The target was an antibiotic biosynthesis monooxygenase from Actinomadura. The site was a largely helical surface with a few adjoining loop residues, mixing hydrophobic side chains with charged and polar ones.

Target sequence: MALPEPPYIAVYITSILSDDLDGYDELNDQMVKLSEEQPGYLGRESLPGEGNEERVVIYWRDLESLKGWRLHPEHQVAMRAGRERYYTSYDIRVTRVEREYGFRRDPAG

The binder was an antibody Fv, made of heavy chain (HC) and light chain (LC) variable domains.

Starting sequences: VH: QVQLVQSGAEVKKPGSSVKVSCKASGYTLNSYIISWVRQAPGQGLEWIGGIFPLVAIANYNAKFQGRVTITVDKSTTTAYMELSSLRSEDTAVYFCARWSFVKPRGGFDVWGQGTTVTVSS VL: DIQMTQSPSSLSASVGDRVTITCKASQSVWNYLAWYQQKPGKAPKFLIYAASSRESGVPDRFSGSGSGTDFTLTISSLQPEDFATYFCQQGSAFPFTFGQGTKLEIK

Computed backbone of the complex, before any changes:
């Protein structure tokens, strides 16, 4: 996945799954596909989690596009399902990426 | 063939309740929001609420909150809208309509034929 | 609630005319805008989704444009069967809301 030059928004989500996961995978797949179609969506990454923990980072062009996603009717239904059934807790951190830089070693052949 | 088929017309007295059914066929019920939209005589369209059968969560227009209940019976693929404490201004045609996740940005792509509810003494 | 205001409320036009109906949202709905056609005694018919995409079976004389708050439905060459009422509808936020409708009458 190729991100644009900063700044952009990175949303860090950590969720703890409940015991009631009937319909969860299907709902999650639908929300992933829907988010990819949203204005300002830039990409997502899964991060390592342990046990019933799920961690993801979702990238957005700006706060306005993130607001559009947060208020999206299908997403609001999904978020309500999360609070009522699928998650025992979640934490969301909205961050702004100001700079990025890196290093890549040339392959030794 | 995707279809939404509604129950027949109803004549009701003020203060009573009405329950309209919407039988869905020809598609996977769990993947779409089923909504109810009404149209009073000579008036525009008003969204009442909808239910997402996959998770059984309903959302309502605040105007109707407290008087409307929307449910779905997955075994019969039938959605229901019950409106209570009926008043004369509730006289309208009530449509069920499917909100499409398949179409980008959504939209009500399939509609039931409508159920006329008349509230009079 | 997002208010959807259509203009005009009604209009008369002749077969072959180009007709334009506008829809204004009280706040941005991006391109979460649909158009419907409704004939008397019938359910609305889905015409346009995502502001500009035609539903299957809709003649290419129907086109939608716009984004944000200002949207237009255009019928490029009016036909007798286009006599109907047209509604815009925003799908970006609950509650879903419709414009008040535009009644198109054929002269």
């Amino acid at each position: 996945m190729a991100l644009p030059e900063p700044p952009y928004i990175a949303v860090y989500i950590t969720s703890i799954l409940s015991d009631d996961l009937d319909g969860y995978d299907e709902l999650n797949d639908q929300m992933v596909k829907l988010s990819e179609e949203q204005p300002g969506y830039l990409g997502r990454e899964s991060l390592p989690g342990e046990g019933n923990e799920e961690r993801v980072v979702i990238y957005w062009r700006d706060l306005e596009s993130l607001k559009g996603w947060r208020l999206h009717p299908e997403h609001q239904v999904a978020m309500r399902a999360g609070r009522e059934r699928y998650y025992t807790s979640y934490d969301i951190r909205v961050t702004r990426v100001e700079r990025e830089y890196g290093f890549r070693r040339d392959p030794a052949g | 063939q995707v279809q939404l088929v509604q129950s027949g017309a109803e004549v009701k007295k003020p203060g009573s309740s009405v329950k309209v059914s919407c039988k869905a066929s020809g598609y996977t019920l769990n993947s779409y929001i089923i909504s109810w939209v009404r149209q009073a005589p000579g008036q525009g369209l008003e969204w009442i609420g909808g239910i997402f059968p996959l998770v059984a969560i309903a959302n309502y227009n605040a105007k109707f909150q407290g008087r409307v209940t929307i449910t779905v019976d997955k075994s019969t693929t039938t959605a229901y809208m019950e409106l209570s404490s009926l008043r004369s201004e509730d006289t309208a045609v009530y449509f069920c309509a499917r909100w499409s996740f398949v179409k980008p940005r959504g939209g009500f792509d399939v509609w039931g034929q409508g159920t006329t509810v008349t509230v009079s003494s | 609630d997002i208010q959807m205001t259509q203009s005009p409320s009604s209009l008369s036009a002749s077969v072959g005319d180009r007709v334009t109906i506008t829809c204004k949202a009280s706040q941005s709905v991006w391109n979460y805008l649909a158009w419907y056609q409704q004939k008397p005694g019938k359910a609305p018919k889905f015409l346009i989704y995502a502001a500009s995409s035609r539903e299957s079976g809709v003649p290419d004389r129907f086109s939608g444009s716009g984004s944000g708050t200002d949207f237009t439905l255009t019928i490029s060459s009016l036909q007798p069967e286009d006599f109907a009422t047209y509604f815009c509808q925003q799908g970006s936020a609950f509650p879903f809301t419709f414009g008040q409708g535009t009644k198109l009458e054929i002269k």

Binder residues are marked HC or LC, unmarked residues belong to the target, and numbering runs sequentially along each chain. Each candidate was built on the best design so far, the incumbent, and compared with it. All structures and binding changes were predicted by computer, with nothing measured at the bench.

## Candidate 1: HC V55I + LC F94Y

HC V55, in CDR-H2, rested against A81 and Y86, while LC F94, in CDR-L3, covered P73 and V77. In our computational screen, the pair of edits was predicted to weaken binding. No reliable pose emerged, so the effects of the extra carbon and the new hydroxyl could not be told apart. The starting design remained the incumbent.

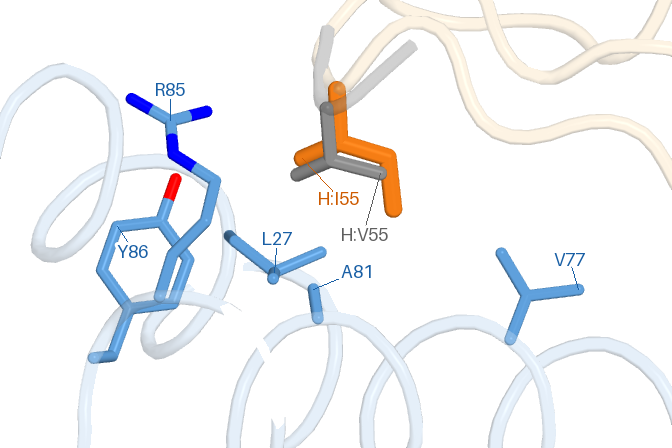
HC V55I, with the old side chain in gray, the new one in orange, and target residues L27, V77, A81, R85 and Y86 in blue. The close-ups each come from a single predicted structure, whose polar contacts are dashed; the text follows the consensus of the predictions, so the two can differ.

## Candidate 2: HC L54D

HC L54, in CDR-H2, lay against E26 and L27. My read on aspartate here was a probable loss in affinity, and the edit was dropped. The complex could not be modelled with confidence, but a carboxylate would plausibly repel E26 and offer L27 little hydrophobic surface.

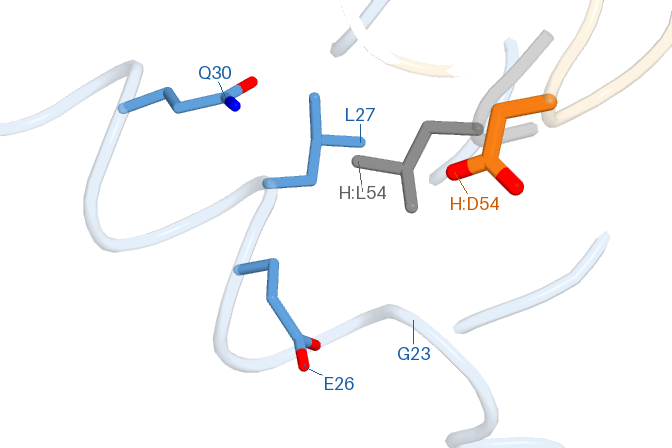
HC L54D with target residues G23, E26, L27 and Q30.

## Candidate 3: HC V55F

An aromatic ring replaced the valine that touched A81 and Y86. The variant was expected to bind on par with the incumbent and was not adopted. HC F55 kept both contacts and added L27 and R85, but HC L54 lost E26 and L27, and HC I57 lost V77. The ring's gains seemed to come at its neighbours' expense.

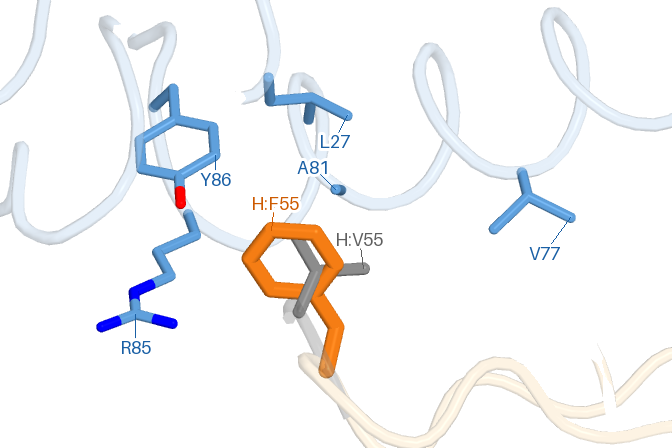
HC V55F among target residues L27, V77, A81, R85 and Y86.

## Candidate 4: HC V55E

The same valine, beside A81 and Y86, became glutamate. The screen predicted weaker binding, so valine stayed. There was no dependable pose to inspect, though placing a charge against these largely nonpolar partners probably cost more in lost hydration than it returned.

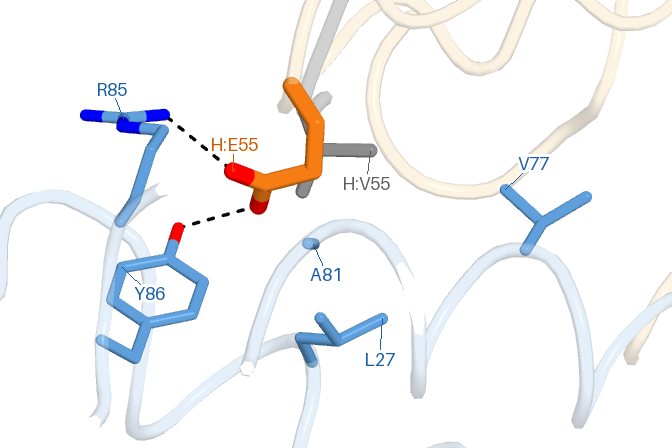
HC V55E among target residues L27, V77, A81, R85 and Y86.

## Candidate 5: HC I57W

HC I57, in CDR-H2, sat on a helical face formed by V77, R80 and A81. I read tryptophan as a likely loss in affinity, and the incumbent stood. The variant could not be placed reliably, but an indole may have been too bulky for that space.

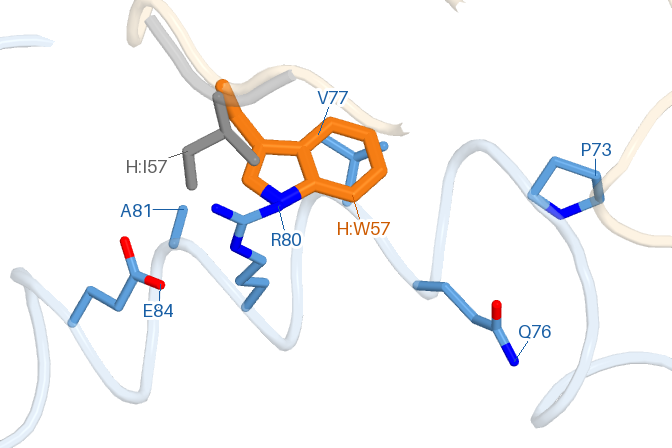
HC I57W laid onto the incumbent's pose, with target residues P73, Q76, V77, R80, A81 and E84.

## Candidate 6: HC R105N + LC F94L

HC R105, in CDR-H3, hydrogen-bonded to the backbone of E37, and LC F94 contacted P73 and V77. Binding was expected to match the incumbent's, and neither edit was kept. HC N105 only grazed E37, Q38 and P39, while LC L94 held P73 alone. Elsewhere, LC W30 traded G68 for S65, and HC N59 gained a hydrogen bond to R80 that may have offset the losses.

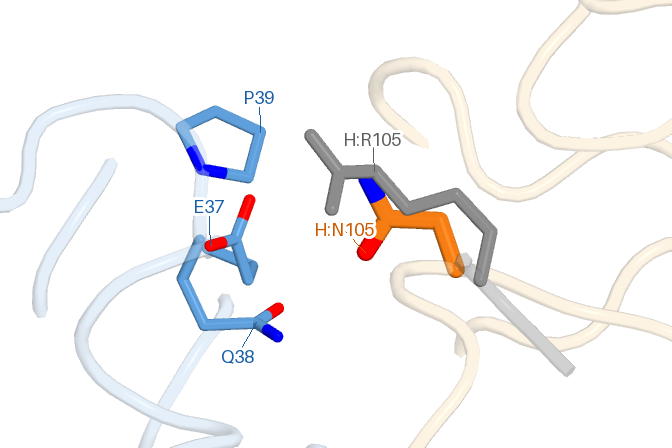
HC R105N beside target residues E37, Q38 and P39.

## Candidate 7: HC W99R

HC W99, in CDR-H3, leaned on E74 and hydrogen-bonded to it. In the screen, arginine was predicted to strengthen binding greatly, and this candidate became the incumbent. HC R99 formed a salt bridge with E74, suggesting that this acid was better served by a positive charge than by a neutral donor. Further along the loop, HC F101 gained L27 and V77, and HC V102 reached Q30.

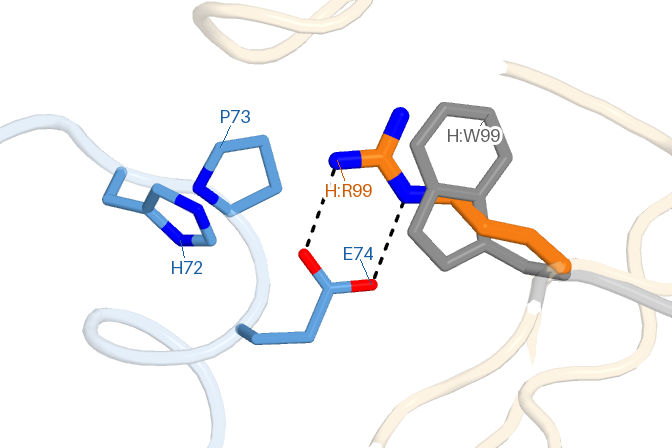
HC W99R with target residues H72, P73 and E74.

## Candidate 8: HC S100Y + LC A93L

Two small residues were enlarged: HC S100 in CDR-H3, which skimmed E74, and LC A93 in CDR-L3, which skimmed L71 and P73. My read was probably a large loss in affinity, and both edits were discarded. HC Y100 found no stable partner, although LC L93 settled against L71. HC V102 gained K33 and LC W30 lost S65. These modest shifts did not explain so large a drop.

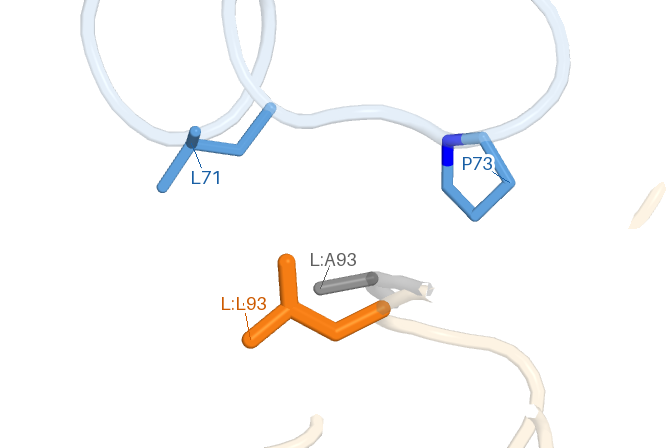
LC A93L beside target residues L71 and P73.

## Candidate 9: LC F94L

In the incumbent, LC F94 touched P73, Q76 and V77. The leucine variant would presumably bind about as well, so phenylalanine stayed. LC L94 kept P73 and Q76 but lost V77, as did HC I57 and HC F101, and HC I33 left E74. New contacts may have compensated: HC I57 met E84 and R85, and HC V55 made a backbone hydrogen bond to R85.

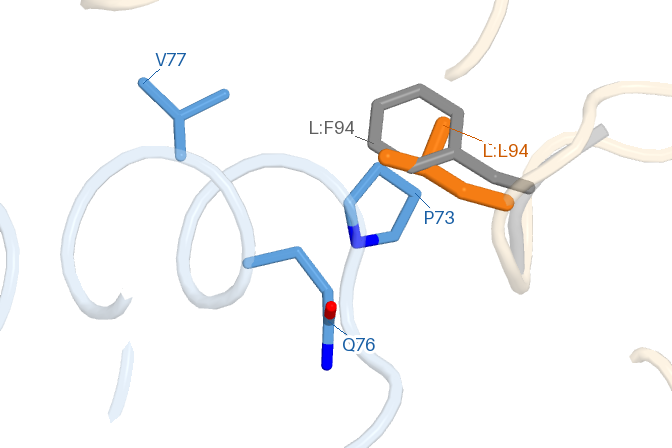
LC F94L with target residues P73, Q76 and V77.

## Candidate 10: HC F101Y + LC S92V

HC F101, in CDR-H3, spanned L27, Q30, M31, E74 and V77, whereas LC S92, in CDR-L3, only brushed L71, H72 and P73. The screen predicted much weaker binding, and the pair was rejected. No trustworthy pose resulted. A buried tyrosine hydroxyl or crowding by the valine could each have been responsible.

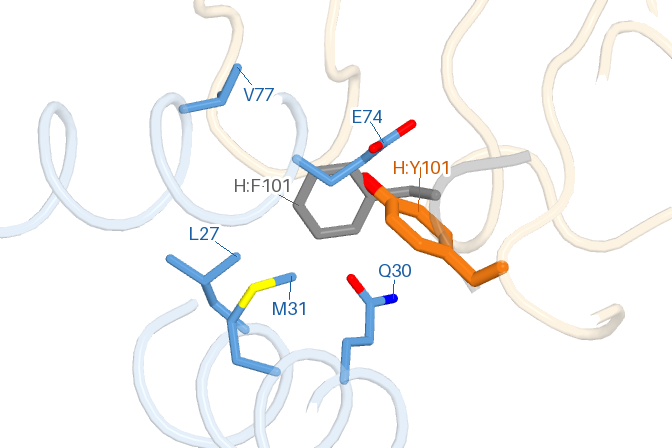
HC F101Y among target residues L27, Q30, M31, E74 and V77.

## Candidate 11: HC L54I + HC R99H

HC L54 contacted E26, and HC R99 made the salt bridge to E74. I read this pair as a probable steep loss in affinity, leaving the incumbent in place. The pose was too uncertain to interpret. Histidine, shorter and mostly neutral, was unlikely to preserve the bridge, but the isoleucine could also have contributed.

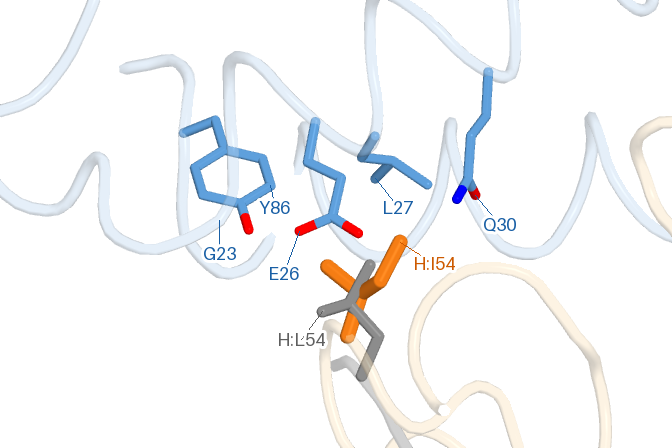
HC L54I with target residues G23, E26, L27, Q30 and Y86.

## Candidate 12: HC F101V + LC W30Y

Two aromatic residues shrank: HC F101, which lay across L27, Q30, M31, E74 and V77, and LC W30 in CDR-L1, which covered P39, E64 and S65. The variant was expected to bind more weakly than the incumbent and was set aside. HC V101 retained only Q30, and LC Y30 scarcely reached E64 and G68. Lost packing at either position may have outweighed new contacts from HC N30 and HC F52.

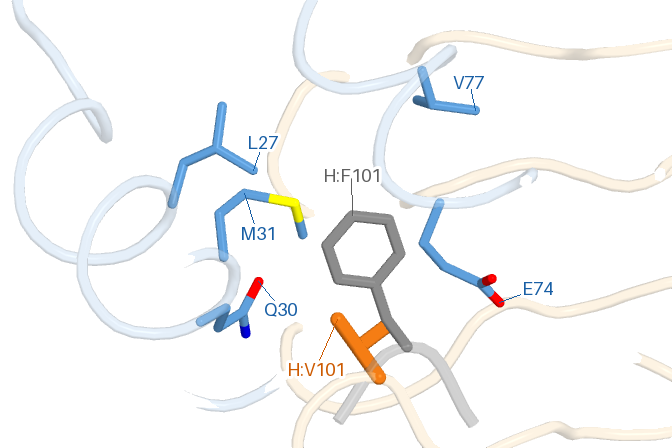
HC F101V among target residues L27, Q30, M31, E74 and V77.

## Candidate 13: LC F96Y

LC F96, in CDR-L3, rested on P73. In the screen, adding a hydroxyl was predicted to weaken binding sharply, so phenylalanine was retained. LC Y96 still met P73, but HC P104 lost its contact with E74. The hydroxyl may have been poorly accommodated near CDR-H3, though the contacts hardly accounted for the size of the effect.

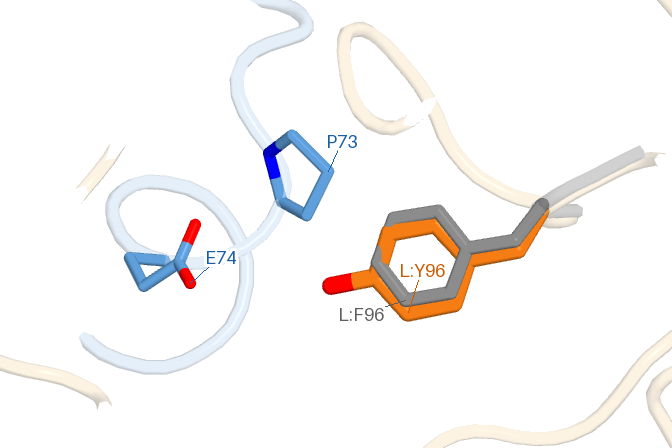
LC F96Y beside target residues P73 and E74.

## Candidate 14: HC S100K + HC R105K

Both CDR-H3 residues made only glancing contact, HC S100 with E74 and HC R105 with E37. My read on the two lysines was probably a large loss in affinity, and neither was kept. HC K100 remained marginal to E74, and HC K105 had no consistent partner. HC I33 and HC P104 lost E74, and LC W30 lost E64. Placing a positive charge near an acid was apparently no substitute for suitable geometry.

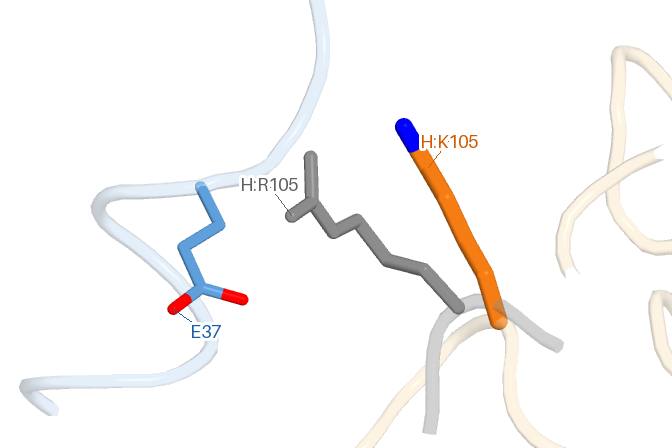
HC R105K with target residue E37.

## Candidate 15: HC R99N + LC F94W

HC R99 paired with E74, while LC F94 lay over P73, Q76 and V77. This variant would presumably bind far more weakly, and the incumbent held. HC N99 hardly reached E74, and HC F101 and HC V102 lost the contacts that had arrived with arginine. LC W94 touched P73 and hydrogen-bonded to its backbone. The missing salt bridge was the likelier cause, although the edits were not separated.

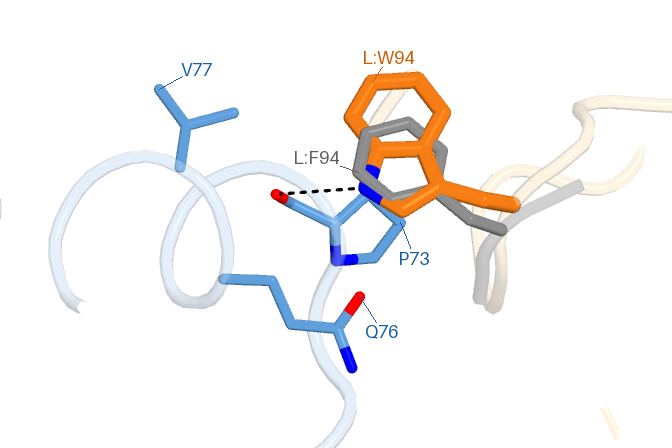
LC F94W with target residues P73, Q76 and V77.

## Candidate 16: HC I33T + HC F101M

HC I33, in CDR-H1, pressed against E74, which HC F101 also touched along with L27, Q30, M31 and V77. The screen predicted stronger binding, and both edits entered the incumbent. HC T33 only grazed E74, and HC M101 contacted E74 alone. However, HC R99 added packing to its salt bridge, HC F52 gained L27, and HC N30 made a backbone hydrogen bond to Q30. Together, the slimmer side chains may have let their neighbours seat more closely.

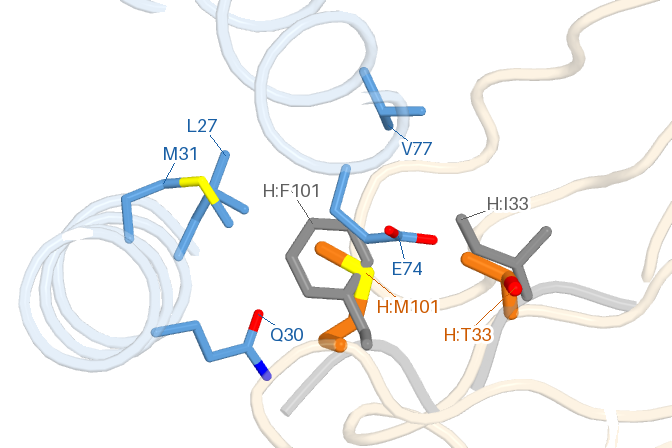
HC I33T + HC F101M with target residues L27, Q30, M31, E74 and V77.

## Candidate 17: HC N59H + HC M101V

HC N59, in CDR-H2, lightly brushed V77 and R80, and HC M101 lay against E74. I read the pair as a probable gain in affinity, and it became the incumbent. HC H59 had no persistent target contact, while HC V101 touched both Q30 and E74. A compact, branched residue may have fitted well there, but an indirect effect of histidine remained possible. The same valine had appeared in candidate 12, so its companions seemed to matter.

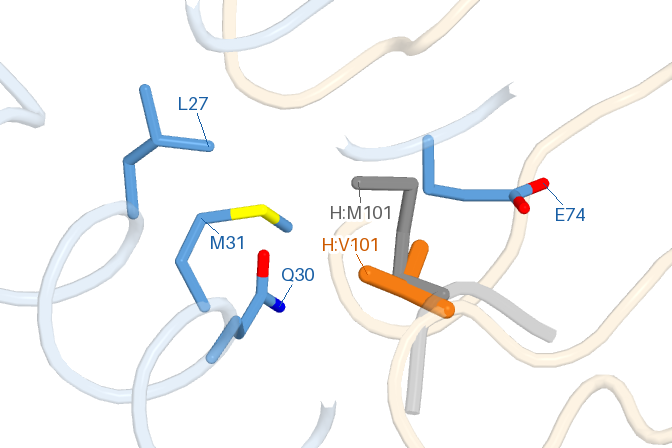
HC M101V with target residues L27, Q30, M31 and E74.

## Candidate 18: HC L54I

HC L54, against E26 and L27, was exchanged for its isomer. The variant was expected to bind much more weakly than the incumbent, so leucine stayed. HC I54 kept both partners, but HC R105 lost a salt bridge that it made with E37 in the incumbent. The local contacts offered no explanation, though branching nearer the backbone may have shifted how the Fv sat.

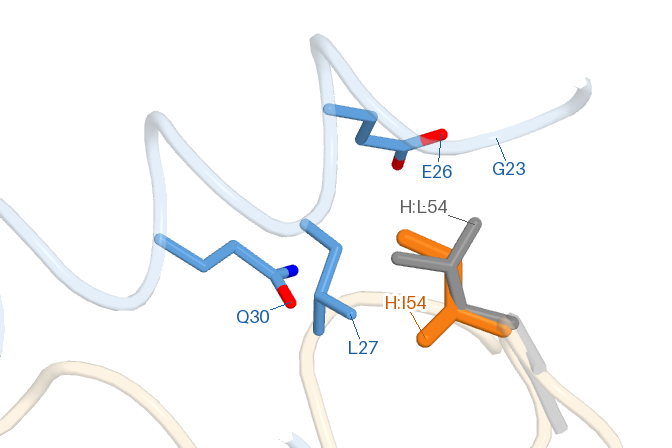
HC L54I beside target residues G23, E26, L27 and Q30.

## The resulting design

Candidate 17 was the overall best, with far stronger predicted binding than the start and a confidently modelled interface. It carried HC I33T + HC N59H + HC W99R + HC F101V and an unchanged LC.

Final sequences: VH: QVQLVQSGAEVKKPGSSVKVSCKASGYTLNSYTISWVRQAPGQGLEWIGGIFPLVAIAHYNAKFQGRVTITVDKSTTTAYMELSSLRSEDTAVYFCARRSVVKPRGGFDVWGQGTTVTVSS VL: DIQMTQSPSSLSASVGDRVTITCKASQSVWNYLAWYQQKPGKAPKFLIYAASSRESGVPDRFSGSGSGTDFTLTISSLQPEDFATYFCQQGSAFPFTFGQGTKLEIK

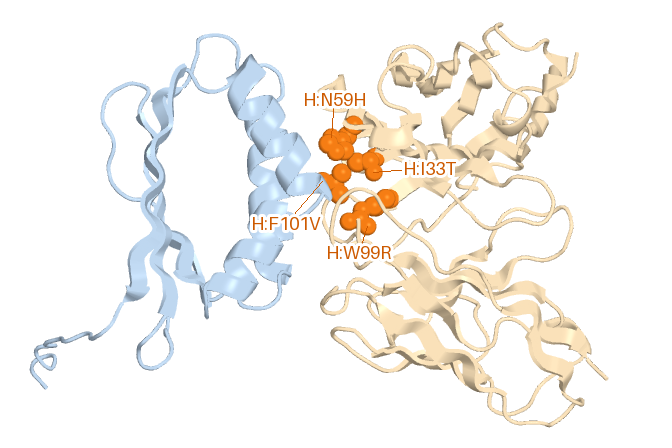
The whole final complex, with the target in pale blue, the binder in pale orange and side chains that differ from the start as orange spheres.

The predictions most clearly favored arginine at HC 99, forming a salt bridge with E74. Around it, they favored compact residues, threonine at HC 33 and valine at HC 101, though these and HC H59 were only assessed in paired edits. CDR-H2 supplied a hydrophobic face, with HC F52, HC L54, HC V55 and HC I57 covering L27, V77, A81 and Y86. LC F94 and LC F96 met P73, while LC W30 and LC Y32 lay against P39. HC R105 added a second salt bridge, to E37.

The models tolerated phenylalanine at HC 55 and leucine at LC 94, both nonpolar replacements. They disfavored acids at HC 54 or HC 55, tryptophan at HC 57, and the pairs that enlarged HC S100 or removed HC R99. Even conservative edits could carry a large predicted cost: HC 54 called for leucine over isoleucine, and LC 96 for phenylalanine over tyrosine.